The site on this target, a pyridoxamine 5'-phosphate oxidase family protein from Nitriliruptor, posed a problem of mixed chemistry. A tyrosine and small aliphatic side chains lay among hydroxyls, backbone groups and charges of both signs, so a binder had to cover nonpolar surface without stranding polar groups.

Target sequence: MGETVARDRNGLEVLSYEECLELLGARRVGRIALVNAGSPVIVPVNYVLDGTSVVIRSAPGAKLDGADRSRPVAFEIDEHDPESRTGWSVLVTGLAEPLEEPDEVERFDRELDAWALGDRDDVHLLRVRAESITGRRLDVPAAPRGG

Starting binder, a helical miniprotein of 85 residues: GRRSRRFARFIEELFEDLGVPLDEDAQEAANRILVRIDQRFADESSRRDERRALDRILAAREEFREEEGPVPAGELLAVVAEAIS

Modelled complex:
């Protein structure tokens, strides 16, 4: 446990890099934000953490141009407990690119199937190479008048 | 273990030693650097470059200790970012 914990203007704990990676490694569903046909969209996806990269399976209709193109994307995970009024979020920003290595494609496609029942033949994997990994922990102080 | 862990501890010690708060903006900037460290120094062939980066950061720390007045968090992190580039 560090001696100082950074907080944002709302008092939320700013998570350490290591804790962000721990949370990313412990979850299997997140949301990717990207531009599709000129409009921003957010799509829920299964994912696997590989080092500092997030590997996802893209839908056949949400493709990136060419194998060499890298596109800015955001990827996010969170959990919230309404009873305790606590929660946390982790945000990854970086570049998405097609994952092309055949042994990696086979491995990650298998790992992604462990969470979802998919039998799609037309597999397109994306690797999000992180440029930034940040997180917040939401704490709600006990409300004196609400108690 | 993870190469960024040593650098993370060093960044925290650097900020504490110089009396610079590691606030929200500084932590986010540090996280970007830590991502780069895990990518830059991922394998054994990078050990010499990693040691040179740490040595450059330590030398910069001594220079900051000689200065009077407050040291901006952004300046400290820019030195770390330059050392690992």
């Amino acid at each position: 446990m560090g001696e100082t914990v950074a907080r944002d203007r709302n008092g939320l704990e700013v998570l350490s890099y290591e804790e962000c990676l721990e949370l990313l490694g412990a979850r299997r569903v997140g949301r990717i934000a990207l531009v599709n046909a000129g409009s921003p969209v957010i799509v829920p996806v299964n994912y696997v953490l590989d080092g500092t990269s997030v590997v996802i399976r893209s839908a056949p209709g949400a493709k990136l141009d060419g194998a060499d193109r890298s596109r800015p994307v955001a990827f996010e995970i969170d959990e919230h407990d309404p009873e305790s009024r606590t929660g946390w979020s982790v945000l990854v920003t970086g570049l998405a690119e097609p994952l092309e290595e055949p042994d990696e494609v086979e491995r990650f496609d298998r790992e992604l199937d462990a969470w979802a029942l998919g039998d799609r033949d037309d597999v397109h994997l994306l690797r999000v190479r992180a440029e930034s990994i940040t997180g917040r922990r939401l704490d709600v102080p006990a409300a004196p008048r609400g108690g | 273990g993870r190469r960024s862990r040593r650098f993370a501890r060093f960044i925290e010690e650097l900020f504490e030693d110089l009396g610079v708060p590691l606030d929200e903006d500084a932590q986010e900037a540090a996280n970007r650097i830590l991502v780069r460290i895990d990518q830059r120094f991922a394998d054994e062939s990078s050990r010499r470059d990693e040691r040179r980066a740490l040595d450059r950061i330590l030398a910069a720390r001594e220079e900051f200790r000689e200065e009077e007045g407050p040291v901006p968090a952004g300046e400290l992190l820019a030195v770390v970012a330059e050392a690992i580039s």

All structures and effects on binding were computed, and none was measured. The binder's second helix ran from target Asp8 and Arg136, past Tyr17, to Thr52, while its first helix lay near target Glu18. Each mutant carried edits to the baseline, the best binder design up to that point.

## Mutant 1

Changing leucine 22 to tyrosine, aspartate 23 to valine, glutamate 24 to tyrosine and aspartate 38 to tyrosine gave a far weaker predicted binder than the baseline. Binder Glu24 had formed a salt bridge with target Arg136, and binder Asp38 a hydrogen bond with target Tyr17. Replacing both carboxylates with bulky rings may have been costly, but no reliable pose emerged to show it.

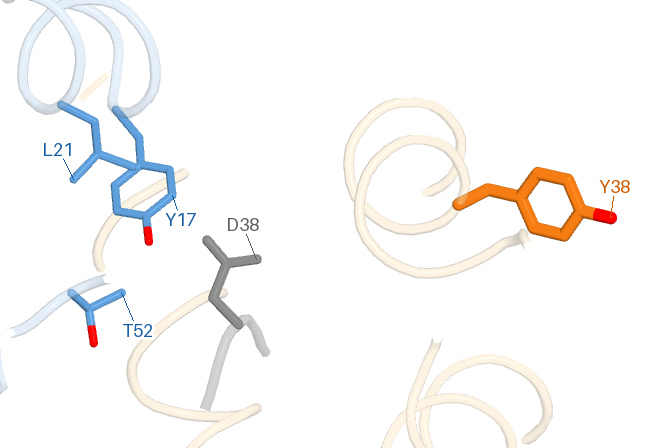
Aspartate 38 to tyrosine, overlaid on the baseline pose near target Tyr17 and Thr52, with the old side chain gray, the new one orange and target residues blue. These views use one predicted model apiece and draw its polar contacts as dashes; the text goes by what most predictions agree on, which may be fewer bonds.

## Mutant 2

Binding was examined for arginine 5 to histidine, alanine 8 to serine, glutamate 28 to leucine and arginine 32 to lysine, and the result was a predicted gain. Binder Ser8 reached target Tyr17, while Leu28 and Lys32 kept their predecessors' contacts with target Thr134 and Ser132. Salt bridges from position 5 to target Glu18 and from position 28 to target Arg136 disappeared, so they were apparently dispensable. Leucine may have suited the threonine's methyl group. All four edits entered the baseline.

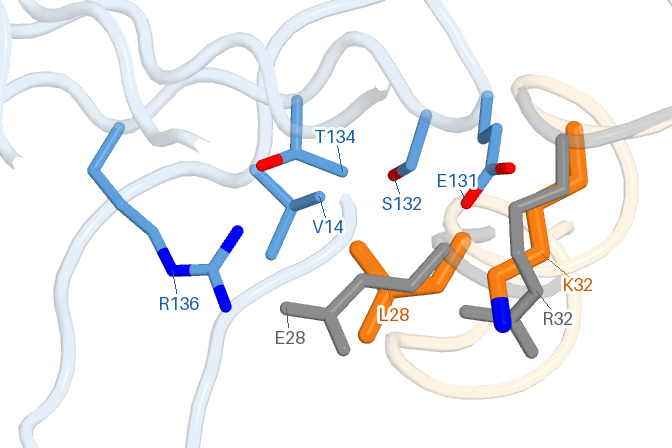
Glutamate 28 to leucine and arginine 32 to lysine, near target Ser132, Thr134 and Arg136.

## Mutant 3

Together, histidine 5 to aspartate, aspartate 23 to glutamate, lysine 32 to arginine and leucine 34 to phenylalanine compromised predicted affinity. Binder Phe34 still met target Tyr17, Arg32 still met target Ser132, and positions 5 and 23 contributed little before or after. The contacts did not explain the loss.

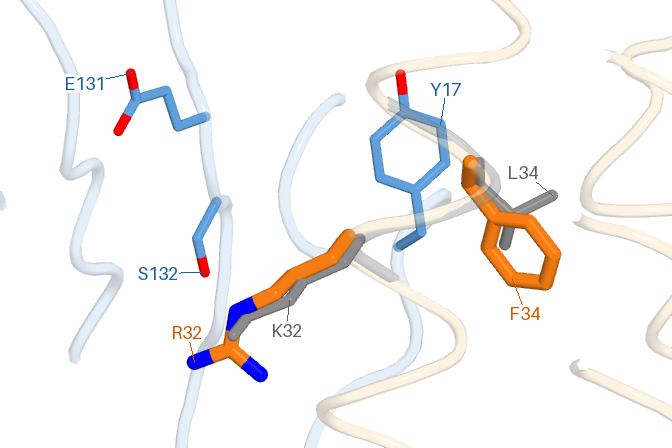
Lysine 32 to arginine and leucine 34 to phenylalanine, near target Ser132 and Tyr17.

## Mutant 4

For aspartate 23 to glutamine, glutamate 24 to aspartate, glutamine 27 to methionine and aspartate 38 to glutamine, predicted affinity was greatly diminished. The complex could not be modelled with confidence. Aspartate kept the charge at binder position 24 but was one carbon shorter, perhaps too short for target Arg136. Binder Gln27 had rested against target Val14, another contact put at risk.

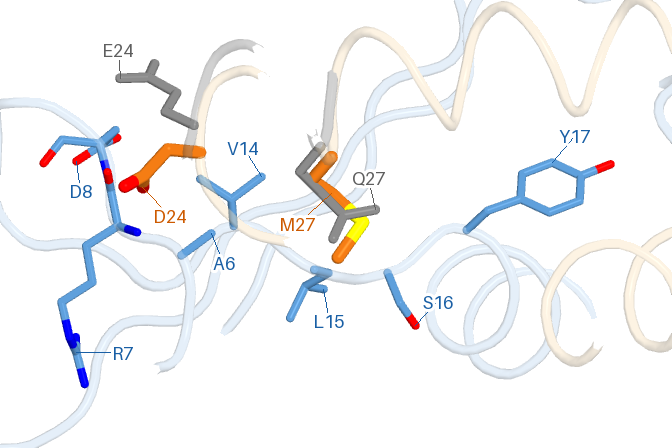
Glutamate 24 to aspartate and glutamine 27 to methionine, overlaid on the baseline pose near target Asp8 and Val14.

## Mutant 5

The mutant with leucine 22 to phenylalanine and aspartate 38 to isoleucine was a weaker predicted binder. Binder Phe22 touched target Thr4 and Ala6, where leucine had only grazed Ala6. Binder Ile38 lay against target Tyr17 and Thr52 but could not hydrogen bond to the tyrosine. Added nonpolar contact was evidently not enough.

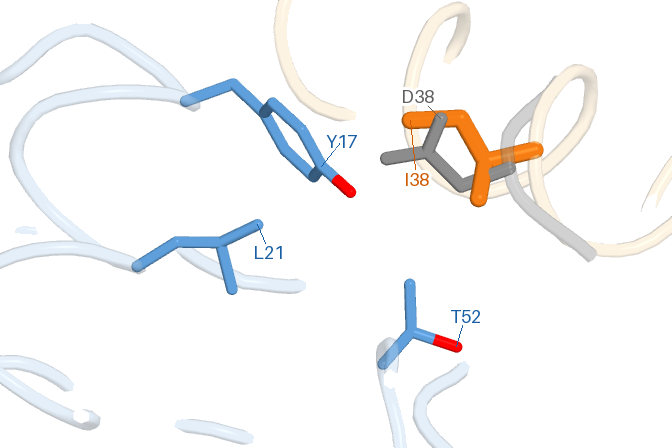
Aspartate 38 to isoleucine, near target Tyr17 and Thr52.

## Mutant 6

With arginine 9 to valine, glutamate 12 to alanine, leucine 28 to tyrosine and lysine 32 to glutamate, the result was a large predicted loss. No dependable pose remained. Binder Arg9 had paired with target Glu18, and binder Glu12 had hydrogen bonded to the backbone of target Tyr17 and Glu18. Neither valine nor alanine could supply such bonds, and binder Glu32 may also have been repelled by target Glu131.

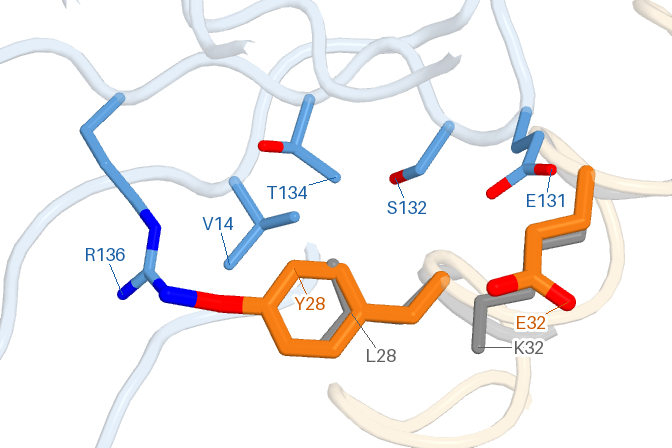
Leucine 28 to tyrosine and lysine 32 to glutamate, near target Glu131, Ser132 and Thr134.

## Mutant 7

Serine 8 to valine with aspartate 38 to glutamate severely compromised predicted affinity. Binder Val8 touched target Glu18 as well as Tyr17. Binder Glu38 kept the hydrogen bond to target Tyr17, but its packing shifted from that residue to Thr52. Such modest differences did not account for so large a loss.

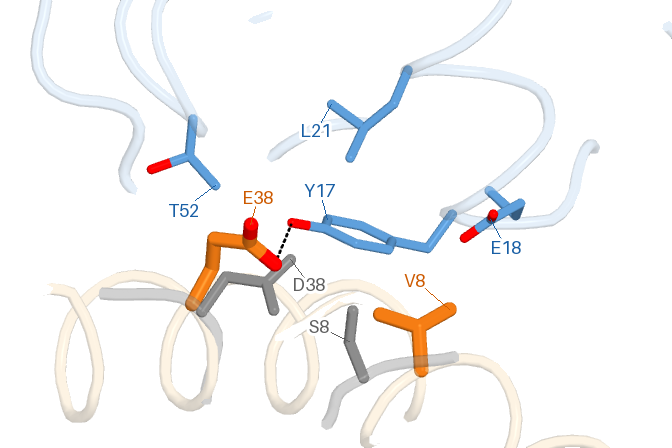
Aspartate 38 to glutamate and serine 8 to valine, near target Tyr17, Glu18 and Thr52.

## Mutant 8

After glutamate 12 to glutamine, glutamate 24 to methionine, leucine 34 to methionine and aspartate 38 to asparagine, predicted affinity stood far below the baseline. Binder Met34 and Asn38 preserved the contacts with target Tyr17. Binder Met24 still lay against target Asp8 and Val14 but lost the salt bridge to Arg136, and binder Gln12 let go of the target backbone. Binder Gln39 also lost its hydrogen bond to target Thr52. These missing polar links plausibly contributed.

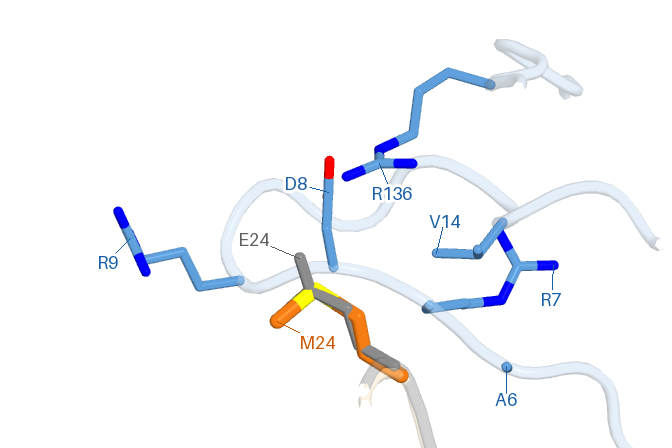
Glutamate 24 to methionine, near target Asp8, Val14 and Arg136.

## Mutant 9

Glutamate 24 to histidine with aspartate 38 to threonine made a far weaker predicted binder, whose placement was uncertain. Histidine offered no negative charge to target Arg136, and branched threonine may have fitted poorly against target Tyr17. Either edit could have been responsible.

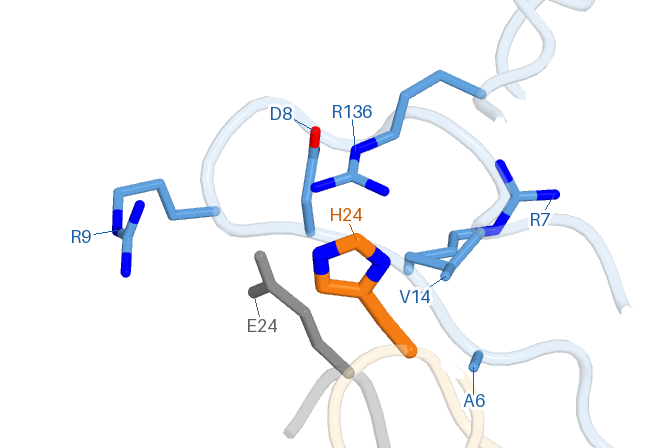
Glutamate 24 to histidine, overlaid on the baseline pose near target Asp8, Val14 and Arg136.

## Mutant 10

Testing leucine 28 to glutamate with valine 35 to alanine returned a large predicted loss and no trustworthy pose. Position 28, beside target Thr134, merely regained its starting residue, so suspicion fell more on position 35. Binder Val35 had nestled among target Tyr17, Ala130 and Ile133, a nonpolar patch that alanine's single methyl group probably could not fill.

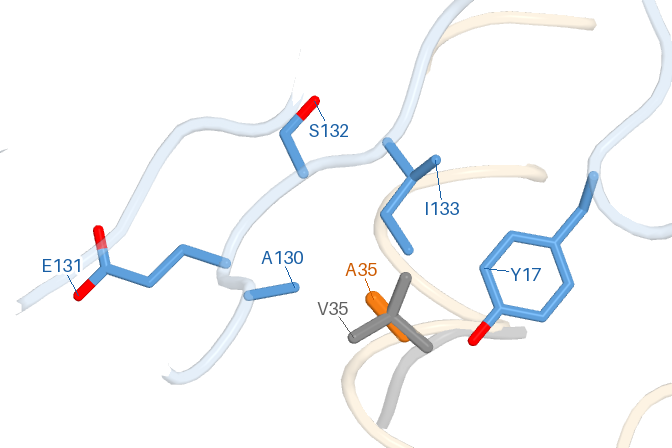
Valine 35 to alanine, near target Tyr17, Ala130 and Ile133.

## Mutant 11

Glutamate 24 to lysine with asparagine 31 to lysine sharply reduced predicted affinity, leaving the pose unresolved. The first edit reversed the charge facing target Arg136. The second removed an amide that had hydrogen bonded to the backbone of target Tyr17 and Ile133. An amide can both donate and accept hydrogen bonds, whereas lysine's longer side chain only donates.

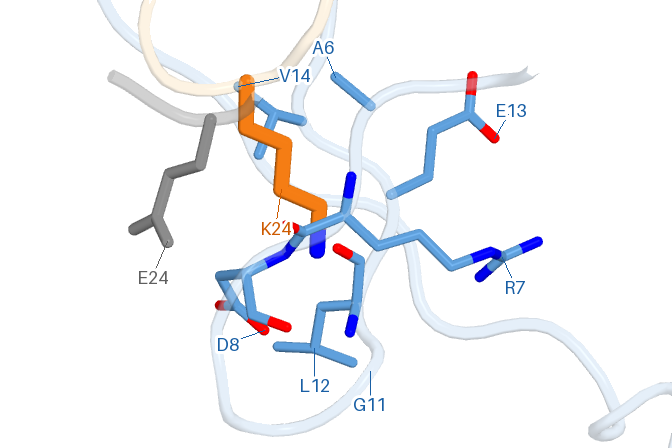
Glutamate 24 to lysine, overlaid on the baseline pose near target Asp8, Glu13 and Val14.

## Mutant 12

For serine 4 to isoleucine, glutamate 24 to asparagine, lysine 32 to leucine and leucine 34 to tyrosine, predicted affinity was much diminished. Binder Ile4 gained contact with target Leu21, while Leu32 and Tyr34 stayed against target Ser132 and Tyr17. Binder Asn24 kept target Val14 but lost Asp8 and Arg136. Relieving the like-charge encounter with Asp8 apparently did not repay the losses.

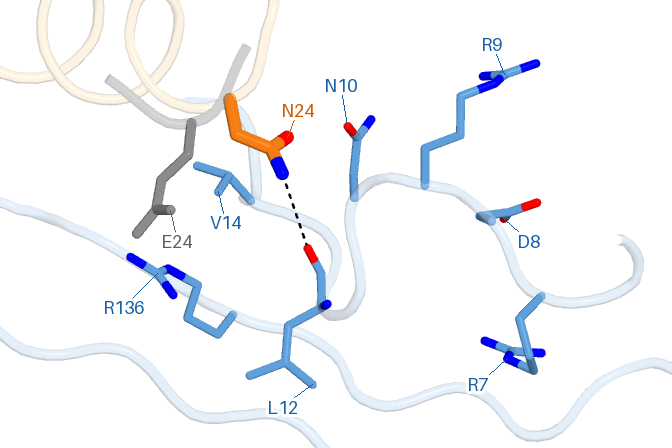
Glutamate 24 to asparagine, near target Asp8, Val14 and Arg136.

## Mutant 13

Aspartate 38 to methionine with alanine 53 to valine produced a stronger predicted binder. Binder Met38 gave up the hydrogen bond to target Tyr17 and lay against both Tyr17 and Thr52. Isoleucine had touched the same pair in a losing mutant, so methionine's flexible, unbranched shape may have mattered. Binder Ser4 and His5 also gained hydrogen bonds to target Glu18. Binder Val53, in the third helix, had no lasting target contact, though an indirect effect remained possible. Both edits joined the baseline.

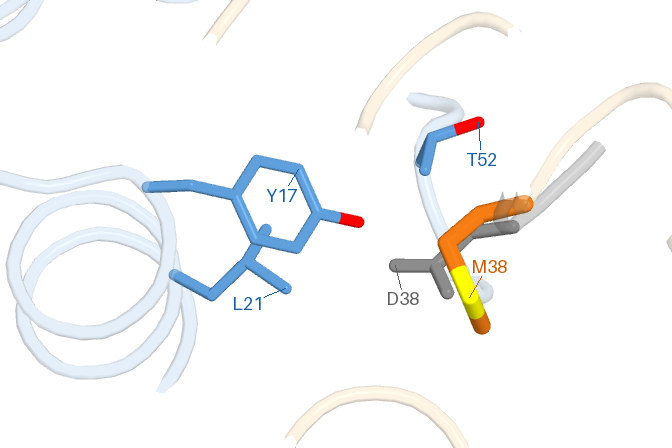
Aspartate 38 to methionine, near target Tyr17 and Thr52.

## Mutant 14

Binding was examined for serine 8 to aspartate, glutamate 24 to lysine, lysine 32 to leucine and leucine 34 to asparagine, and the result was a large predicted loss. No convincing pose was found. Binder Ser8 had been hydrogen bonding to target Glu18, which an aspartate would probably repel. Binder Lys24 again opposed the charge of target Arg136, and Asn34 offered target Tyr17 a less hydrophobic neighbour.

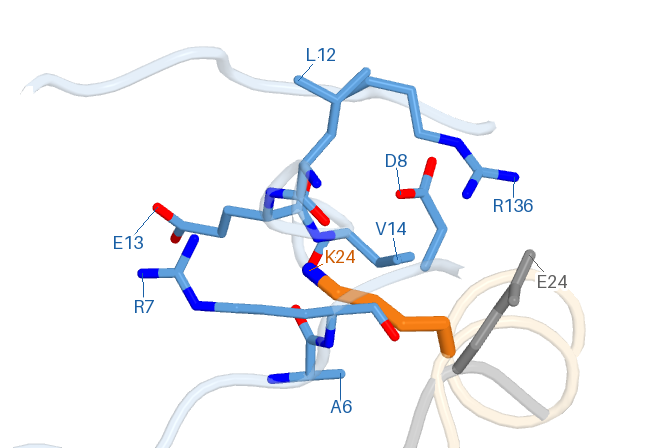
Glutamate 24 to lysine, overlaid on the baseline pose near target Asp8, Val14 and Arg136.

## Mutant 15

Serine 8 to threonine, glutamine 39 to arginine, arginine 65 to glutamate and alanine 78 to glycine together badly compromised predicted affinity. Binder Arg39 kept a hydrogen bond to the backbone of target Ala130 but lost the one to Thr52. Binder Thr8 still bonded to target Glu18, although Ser4 no longer did. The other edits lay outside the interface, where glycine might have destabilized the fourth helix.

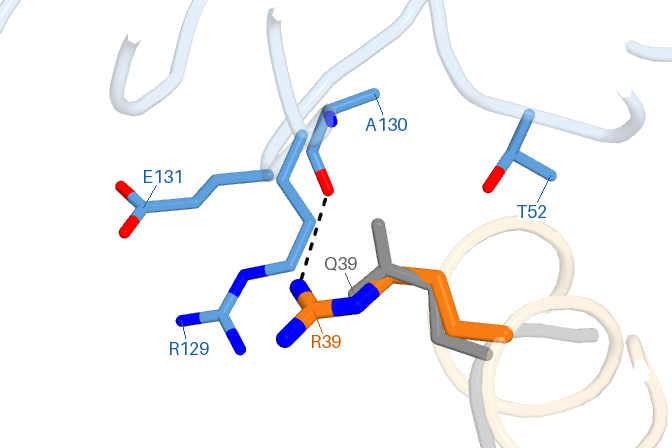
Glutamine 39 to arginine, near target Thr52, Arg129 and Ala130.

## Mutant 16

With histidine 5 to glutamine, leucine 22 to phenylalanine, glutamate 24 to arginine and glutamine 39 to arginine, predicted affinity fell steeply. No pose could be trusted. Binder His5 had engaged target Glu18, and binder Leu22 had covered target Thr4, Val5 and Ala6. Besides disturbing these, the edits set binder Arg24 opposite target Arg136, probably turning attraction into repulsion.

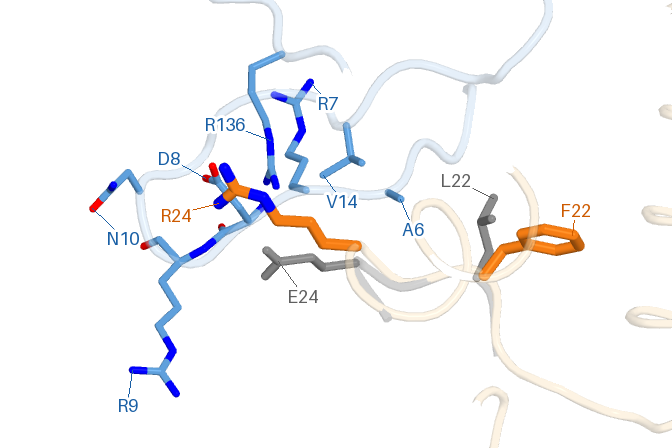
Glutamate 24 to arginine and leucine 22 to phenylalanine, overlaid on the baseline pose near target Ala6, Asp8 and Arg136.

## Mutant 17

Leucine 34 to methionine with glutamate 82 to alanine gave a stronger predicted binder. Binder Met34 lay against target Tyr17 as leucine had, and binder Gln39 added packing against target Thr52. Position 82, in the fourth helix, stayed clear of the target. Methionine's polarizable sulfur may have suited the aromatic ring, though the same edit had not rescued mutant 8 and was never tested alone. Both edits were carried forward.

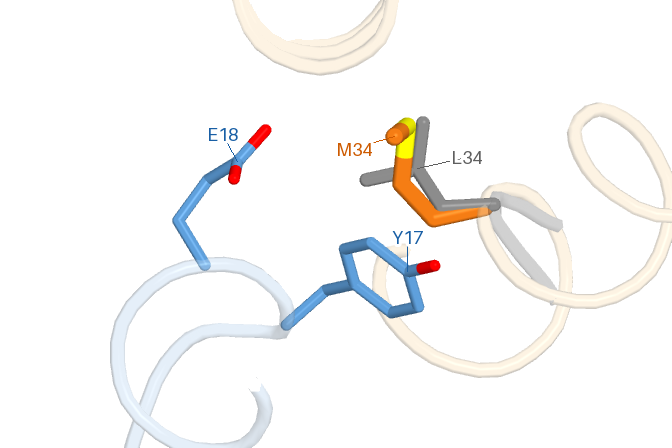
Leucine 34 to methionine, near target Tyr17 and Glu18.

## Mutant 18

For serine 4 to aspartate, glutamate 24 to alanine, glutamine 27 to histidine and lysine 32 to glutamate, the result was a large predicted loss. Binder Asp4 lost serine's hydrogen bond to target Glu18, and Ala24 lost the bridge to target Arg136. Binder His27 reached target Met1 but left Leu15 and Ser16, while binder Glu32 left target Ser132 and only brushed Glu131. Both new carboxylates probably suffered from acidic target neighbours.

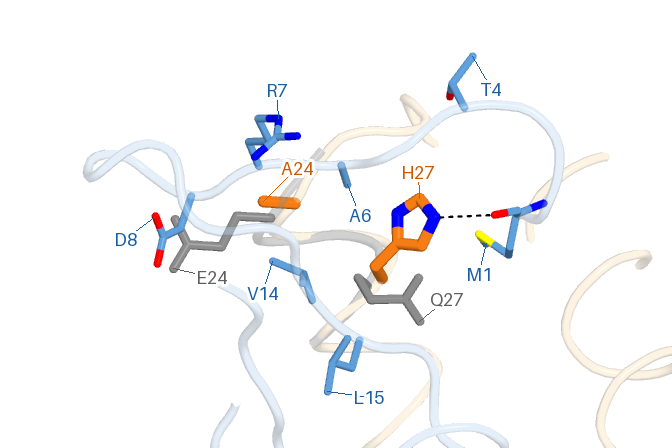
Glutamine 27 to histidine and glutamate 24 to alanine, near target Ala6, Asp8, Val14 and Leu15.

## What the target asked of a binder

The best design was mutant 17, which combined its own edits with those of mutants 2 and 13. It had a confidently modelled interface and was predicted to bind far better than the start.

Final sequence: GRRSHRFSRFIEELFEDLGVPLDEDAQLAANKIMVRIMQRFADESSRRDERRVLDRILAAREEFREEEGPVPAGELLAVVAAAIS

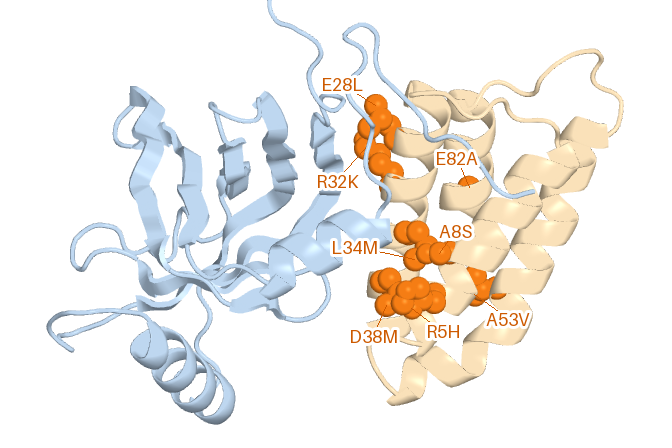
The final complex, with the target pale blue, the binder pale orange and side chains that differ from the start as orange spheres.

Because edits always came in groups, each preference was an inference. The predictions favored nonpolar cover for target Tyr17, with flexible methionines at binder positions 34 and 38 and valine at 35. Around this patch they favored amides: binder Asn31 and Gln39 for hydrogen bonds to the target backbone and Thr52, and binder Gln27 along target Val14 to Ser16.

They also favored binder Glu24 opposite target Arg136, since every mutant that replaced it fared far worse, even with aspartate. Binder Ser4, His5 and Ser8 supplied hydrogen bonds to target Glu18, while binder Leu22, Leu28 and Lys32 covered the edges. The changes to avoid, by these predictions, were replacing Glu24, shrinking Val35, putting long cations at 31 or 39, placing aromatic rings at 34 or 38, and adding carboxylates near target Glu18 or Glu131.